# Nanobody variants against a putative Se/S carrier protein-like domain-containing protein from Bacillota

Target: MDKYCVMTFKSVSYSIKFEKRMKENGMDVKLIPVPRSISASCGMCGRFECSQRDEIERICGENKIQYEGIYEFMK

Starting nanobody, numbered sequentially: EVQLQASGGGFVQPGGSLRLSCAASGALSSDGALGWFRQAPGKEREFVSAILWDDGDTHYYADSVKGRFTISRDNSKNTVYLQMNSLRAEDTATYYCAWDDFDSDSGPFDYWGQGTQVTVSS

A model of the two together, with the target as the first chain:
């Protein structure tokens, strides 16, 4: 059973920038409401396949996208 | 330098509608977003809606306003609109527009306009 990953952000600006920059870099992401099990500063978070995690984190660093955490969920 | 002017607030009954405008003076880059935020007395400022300032039609809404509010823009006037329908008492707040320059090092949503008051009361 595959996992998916959820990234939480420090502000709505970072969540918006995240989606734009990831699409520009060919990453398959979408913004979702923060799951009830997670406490986050921003109510929108990024969902993606965990296999993309290392590349997504690299792109975030290159684009100054500040995030709070990454959480694994079972599909 | 970007200056923002929000307008269109007013008094309306529950279930009513208002349309807010945010006019930007100065050059808006194609790599940014224009957003609406609101703040009620005694509460933290909260995100309402945003639209990317590119040739696309990408927009975002807070869950509390989805289905009731619609953001749109007029690039010929550097203006963004927020159509607010089915208004509730909980929507009462000062509404602000802000510009986020994605290439700026000074932080997100660095440019803010003066607010416009929206009051929803029976």
């Amino acid at each position: 059973m595959d996992k998916y990953c959820v990234m939480t952000f420090k502000s709505v600006s970072y969540s918006i920038k995240f989606e734009k920059r990831m699409k520009e870099n060919g990453m398959d992401v979408k913004l979702i409401p923060v799951p009830r099990s997670i406490s986050a500063s921003c109510g929108m978070c990024g969902r993606f396949e965990c296999s993309q995690r290392d590349e997504i984190e690299r792109i975030c660093g290159e684009n100054k996208i500040q995030y709070e955490g990454i959480y694994e969920f079972m599909k | 330098e970007v200056q923002l002017q929000a307008s269109g607030g007013g008094f309306v009954q529950p279930g009513g509608s208002l349309r807010l405008s945010c006019a930007a003076s100065g050059a808006l880059s194609s790599d940014g977003a224009l957003g609406w935020f609101r703040q009620a007395p005694g509460k933290e400022r909260e995100f309402v809606s945003a639209i990317l300032w590119d040739d696309g039609d990408t927009h975002y809404y807070a869950d509390s306003v989805k289905g009731r509010f619609t953001i749109s823009r007029d690039n010929s006037k550097n203006t963004v609109y927020l159509q607010m329908n089915s208004l509730r008492a909980e929507d009462t707040a000062t509404y602000y527009c802000a510009w986020d320059d994605f290439d700026s090092d000074s932080g997100p949503f660095d440019y803010w306009g003066q607010g416009t008051q929206v009051t929803v009361s029976s």

Every structure and binding outcome here comes from computation, not experiment.

## D54V and T58H

Are D54V and T58H predicted to harm or help the complex? They harm it, so the starting design remains the parent sequence, the best so far. In the nanobody's CDR2, Asp54 forms a salt bridge with target Lys20, whereas uncharged valine finds no steady partner. His58 only grazes target Glu19 and Lys23, probably too little to compensate.

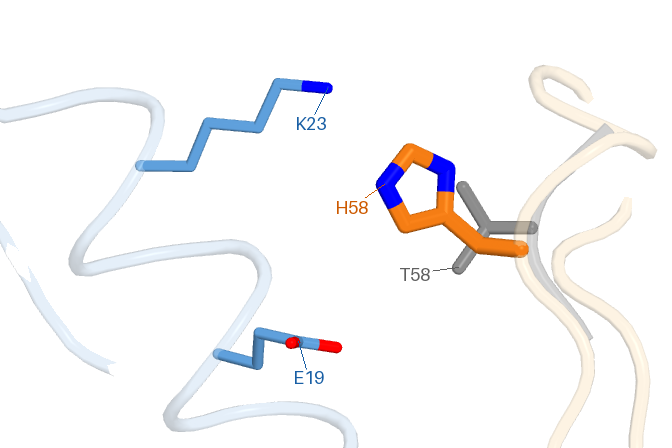
T58H near target Glu19 and Lys23, with the old side chain gray, the new one orange and target residues blue. Throughout, dashed lines are the polar contacts of just the one model drawn; some don't hold up in repeat predictions, and the text doesn't count them.

## D31Q, A50W and F109I

Are D31Q, A50W and F109I a predicted upgrade? No, a large downgrade, with no reliable binding pose. Glutamine removes the charge that pairs CDR1's Asp31 with target Arg21. Tryptophan may crowd target Ile16, which Ala50 just reaches, and isoleucine replaces the ring resting on target Ser13. Any of these could be responsible.

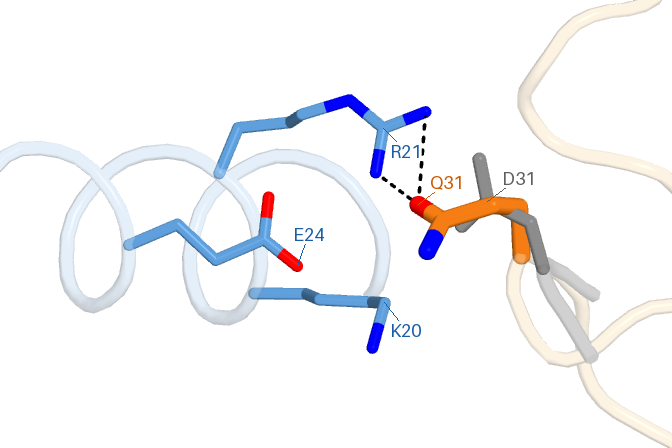
D31Q with target Lys20, Arg21 and Glu24.

## G56P, F102L and D103S

Do G56P, F102L and D103S raise, lower or preserve predicted binding? They raise it, and this variant becomes the parent sequence. In CDR3, Phe102 packs against target Lys17 and Lys20. Leu102 packs against Ile16 and Lys20 instead, keeping the backbone hydrogen bond to Lys17 and adding one to Arg21.

Ser103 gives up the salt bridge to target Arg21, but the nanobody's Asp31 gains one to Lys20, and its Asp105 packs against Lys64. Position 56 has no steady contact before or after. Leucine may fit the target helix better, though its contribution is not isolated.

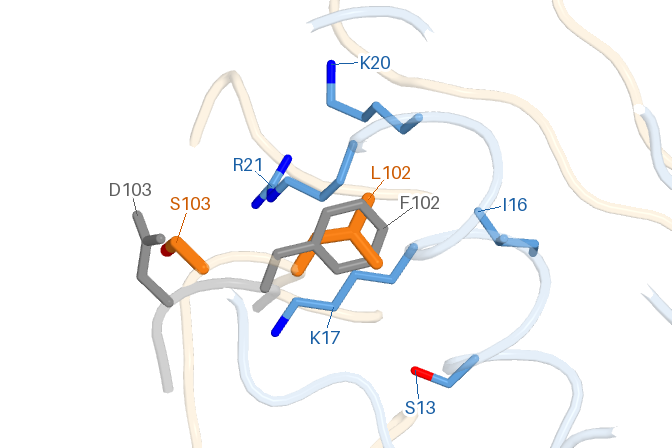
F102L and D103S with target Ser13, Ile16, Lys17, Lys20 and Arg21.

## D31F and S103V

Up, down or flat: where do D31F and S103V send predicted binding? Sharply down, and the model cannot place the nanobody with confidence. Ser103 only brushes target Arg21, so the likelier cost is at position 31, where phenylalanine cannot replace aspartate's salt bridges to target Lys20 and Arg21.

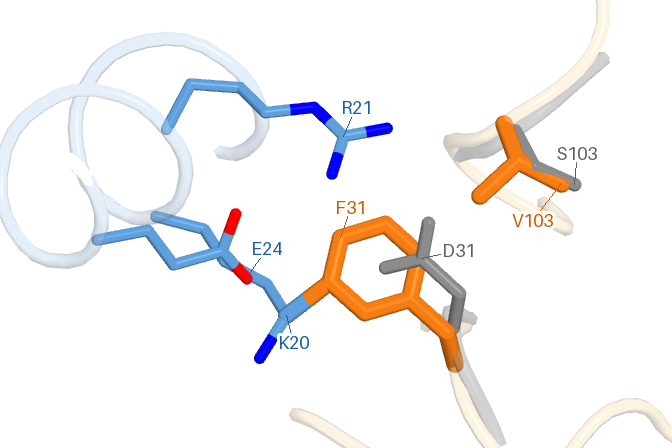
D31F and S103V with target Lys20, Arg21 and Glu24.

## A50L and L102P

Is predicted binding diminished by A50L and L102P? Yes, greatly, and no dependable pose emerges. Proline lacks an amide hydrogen and constrains the backbone, which could disrupt Leu102's hydrogen bonds to target Lys17 and Arg21. Leucine at position 50 may also be too bulky beside target Ile16.

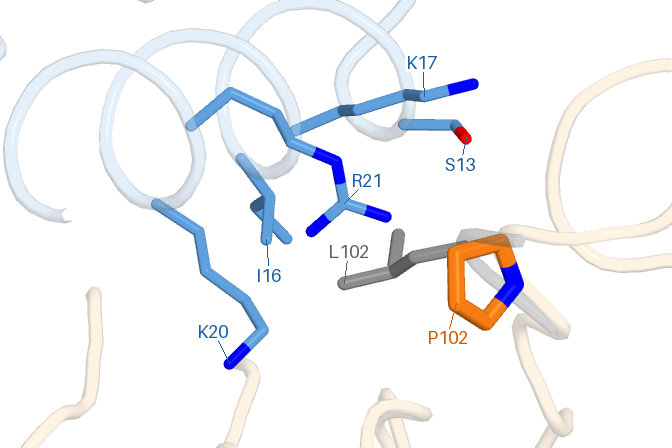
L102P laid onto the parent sequence's pose, with target Ser13, Ile16, Lys17, Lys20 and Arg21.

## L52W, D54Y and D105Q

Are L52W, D54Y and D105Q expected to be harmful or helpful? Very harmful, leaving the pose uncertain. The variant removes the charges that pair Asp54 with target Lys20 and Asp105 with target Lys64, a plausible cost on this basic surface. Tryptophan may also overfill the space where Leu52 meets that same Lys20.

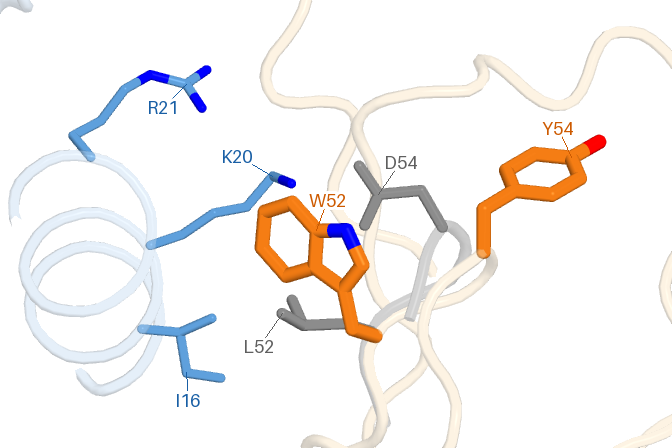
L52W and D54Y laid onto the parent sequence's pose, with target Ile16, Lys20 and Arg21.

## L102H and S103N

Do L102H and S103N make a predicted upgrade? No, a steep downgrade, in a different pose. His102 lies against target Tyr14, leaving leucine's site at Ile16 and Lys20, while position 103 drifts from target Arg21 to a faint touch on Lys10. A polar ring may be a poor anchor at leucine's site.

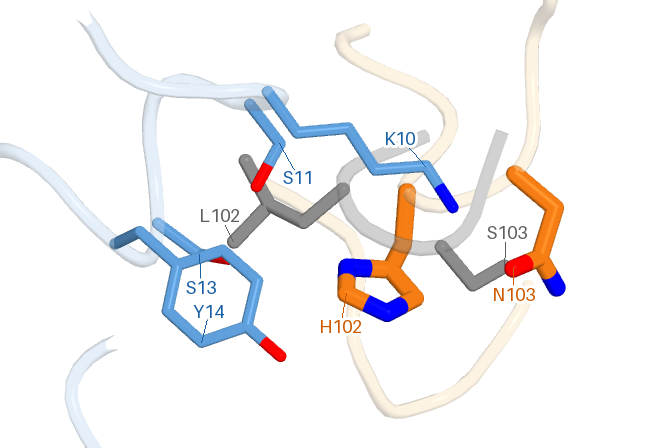
L102H and S103N, with the old nanobody laid onto the new pose, near target Lys10, Ser11, Ser13 and Tyr14.

## L102R and P108Q

Is the L102R and P108Q variant predicted to raise, lower or preserve binding? It lowers it greatly, and the pose shifts. Arg102 packs on target Ser11 and Tyr14 and hydrogen-bonds to Ser13. Where Pro108 rests on that serine, Gln108 bonds to the backbone of target Cys42. Arginine's positive charge plausibly disfavors the old site among target Lys17, Lys20 and Arg21.

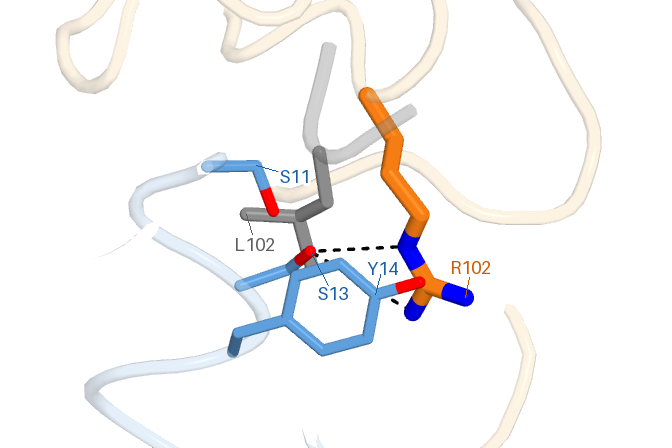
L102R, with the old nanobody laid onto the new pose, near target Ser11, Ser13 and Tyr14.

## D105A and F109N

Does computed binding go up, down or stay flat with D105A and F109N? Far down. Ala105 loses the salt bridge and packing with target Lys64. Asn109 hydrogen-bonds to target Ser13 but surrenders phenylalanine's packing on Val12 and Ser13.

Although the nanobody's Pro108 gains target Tyr14, its Leu52 and Leu102 both stop packing on Lys20, and Leu102 also leaves Ile16. The interface seems to loosen well beyond the changed positions.

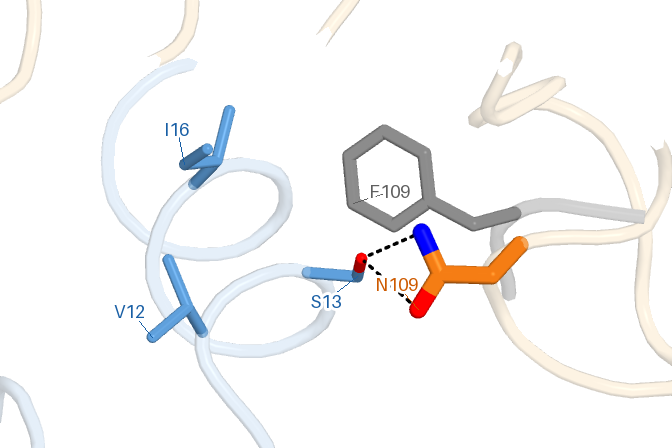
F109N with target Val12, Ser13 and Ile16.

## L52F and P108Q

Do L52F and P108Q diminish predicted binding? No, they enhance it, giving the next parent sequence. Leu52 packs only on target Lys20, while the broader Phe52 also covers Ile16, a good hydrophobic partner. Gln108 trades proline's packing on target Ser13 for a backbone hydrogen bond, and the nanobody's Gly107 gains one to Ser11. Asp31 loses its bridge to target Lys20.

Either change could supply the gain. Since P108Q appears in both, the previous variant carrying it more likely suffers from L102R.

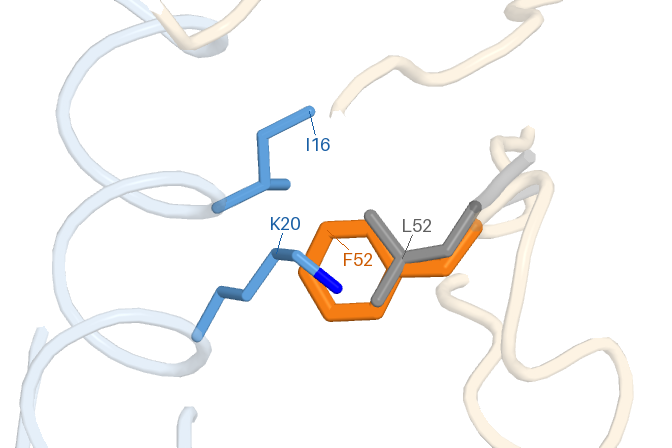
L52F with target Ile16 and Lys20.

## A33S and F109E

Do A33S and F109E harm or help the modelled complex? They harm it. Position 33 skims target Ile16 as either alanine or serine. Glu109, however, hardly reaches target Val12 and Ser13, where phenylalanine packs. As with asparagine, the loss of a hydrophobic surface is the likely problem.

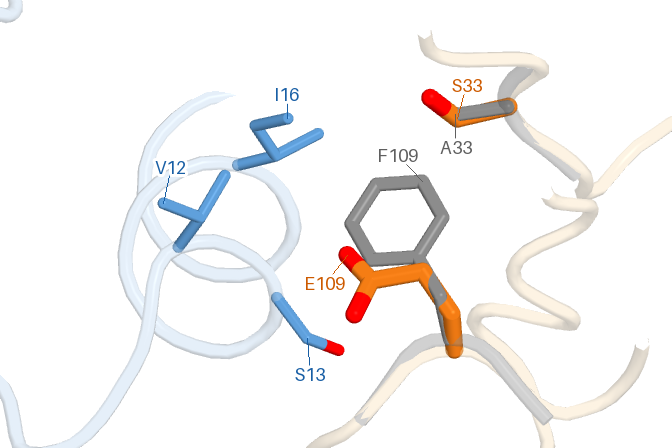
F109E and A33S with target Val12, Ser13 and Ile16.

## D57P and Q108E

Are D57P and Q108E an upgrade in the prediction? Yes, and both pass into the parent sequence. Position 57 has no steady target contact either way, and Glu108 loses glutamine's backbone hydrogen bond to target Ser13. The nanobody's Thr58 gains a hydrogen bond to target Lys20, while Leu102 stops packing on Ile16. Proline may steady CDR2, but the contacts do not clearly explain the gain.

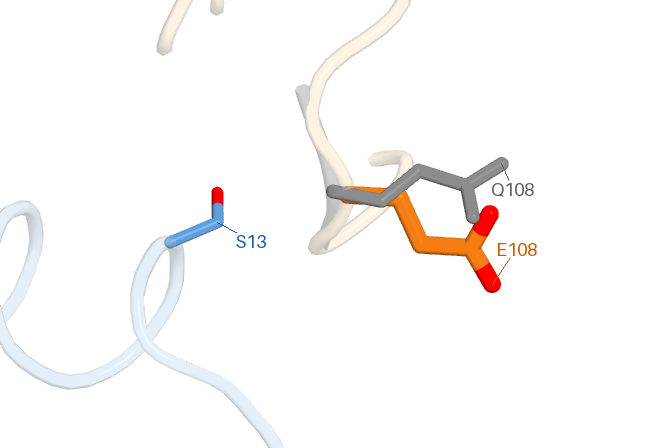
Q108E with target Ser13.

## T58N, D105K and G107M

Should T58N, D105K and G107M raise, lower or preserve binding? The prediction lowers it severely, with no trustworthy pose. Asp105 pairs with target Lys17 and Lys64, which would probably repel a lysine. The other changes may disturb Thr58's hydrogen bond to target Lys20 and Gly107's backbone bond to Ser11.

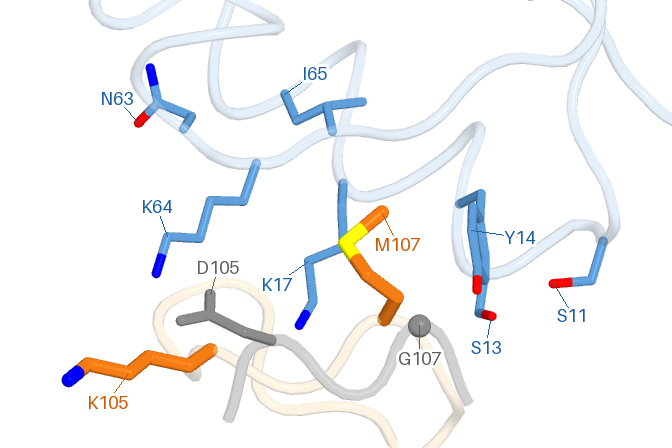
G107M and D105K with target Ser11, Ser13, Tyr14, Lys17, Asn63, Lys64 and Ile65.

## T58A, D100V and E108S

Is predicted binding up, down or flat with T58A, D100V and E108S? Well down, and the pose is unresolved. Alanine and valine side chains cannot make the hydrogen bonds that join Thr58 to target Lys20 and Asp100 to target Ser13. Glu108 scarcely meets that serine, making its replacement a weaker suspect.

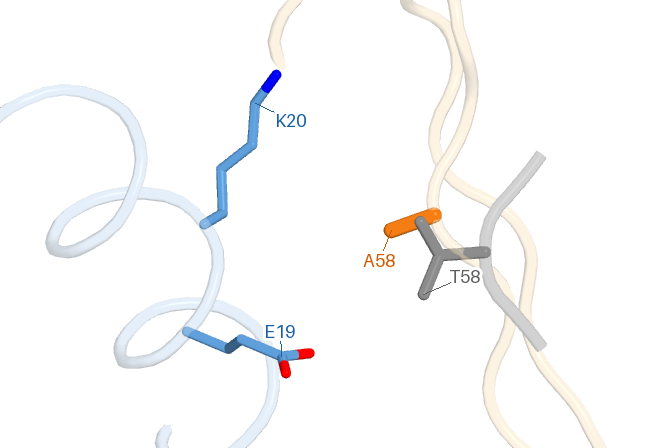
T58A with target Glu19 and Lys20.

## T58D, D100Q and G107S

Is expected binding diminished with T58D, D100Q and G107S? Yes, heavily, with no convincing placement. All these positions hydrogen-bond to the target, at Lys20, Ser13 and Ser11 respectively. The replacements are polar, so shape may matter more than polarity alone. Asp58 would also put a negative charge near target Glu19.

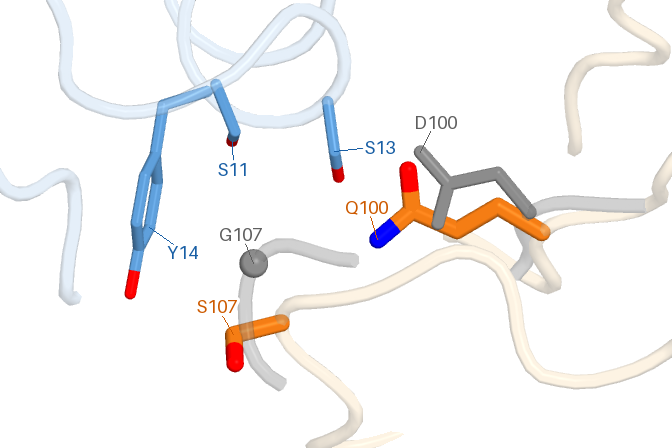
G107S and D100Q laid onto the parent sequence's pose, with target Ser11, Ser13 and Tyr14.

## D31Y, D100N and S103D

Are D31Y, D100N and S103D predicted to help or harm? They do considerable harm, despite attractive local contacts. Tyr31 replaces aspartate's salt bridge to target Arg21 with packing and hydrogen bonding, and also bonds to Glu24. Asn100 keeps the bond to target Ser13, Asp103 restores a bridge to Arg21, and framework Phe37 gains packing on target Val12.

However, the nanobody's Leu102 and Asp105 lose their polar links to target Lys17, and Asp105 stops packing on Lys64. This weaker CDR3 attachment may outweigh the gains.

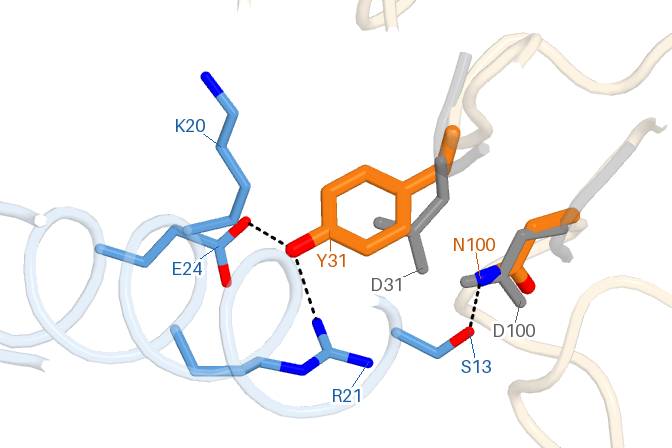
D31Y and D100N with target Ser13, Lys20, Arg21 and Glu24.

## T58L and G107A

Are T58L and G107A a computed upgrade? No, a major downgrade, without a credible pose. Leucine lacks threonine's hydroxyl for bonding to target Lys20. Alanine may restrict the backbone shape that lets Gly107 bond to target Ser11.

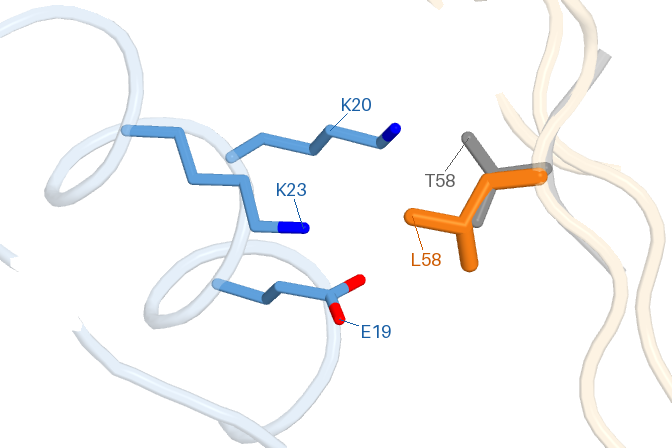
T58L laid onto the parent sequence's pose, with target Glu19, Lys20 and Lys23.

## What the target wants from a binder

The best design carries L52F, G56P, D57P, F102L, D103S and P108E (by way of glutamine). It has a confidently modelled interface and is predicted to bind far better than the start.

Its sequence: EVQLQASGGGFVQPGGSLRLSCAASGALSSDGALGWFRQAPGKEREFVSAIFWDDPPTHYYADSVKGRFTISRDNSKNTVYLQMNSLRAEDTATYYCAWDDLSSDSGEFDYWGQGTQVTVSS

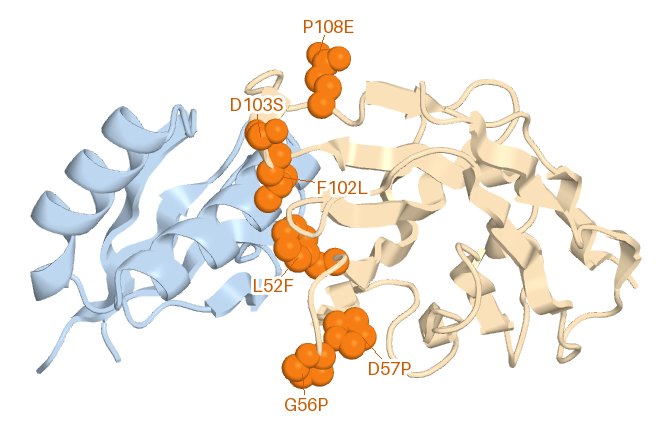
The final complex, with the target pale blue, the nanobody pale orange and side chains that differ from the start as orange spheres.

Changes are always tested in groups, so single-position preferences are inferences. The predictions favor acidic nanobody residues facing the target's basic ones: Asp31 at Arg21, Asp54 at Lys20, and Asp105 at Lys17 and Lys64.

They also favor hydrophobic cover along the target helix: Phe52 on Ile16 and Lys20, Leu102 on Lys17 and Lys20, and Phe109 on Val12 and Ser13. The unchanged framework adds Phe47 on target Val12 and Met44, Tyr60 on Ile16, Glu19 and Leu31, and Asp63 on Pro33. Hydrogen bonds favor keeping the nanobody's Thr58, Asp100 and Gly107, which meet target Lys20, Ser13 and Ser11.

The predictions disfavor removing the salt-bridging aspartates at 31, 54 or 105, positive charge at 102 or 105, proline or histidine at 102, polar residues at 109, and added bulk at 50 or 107.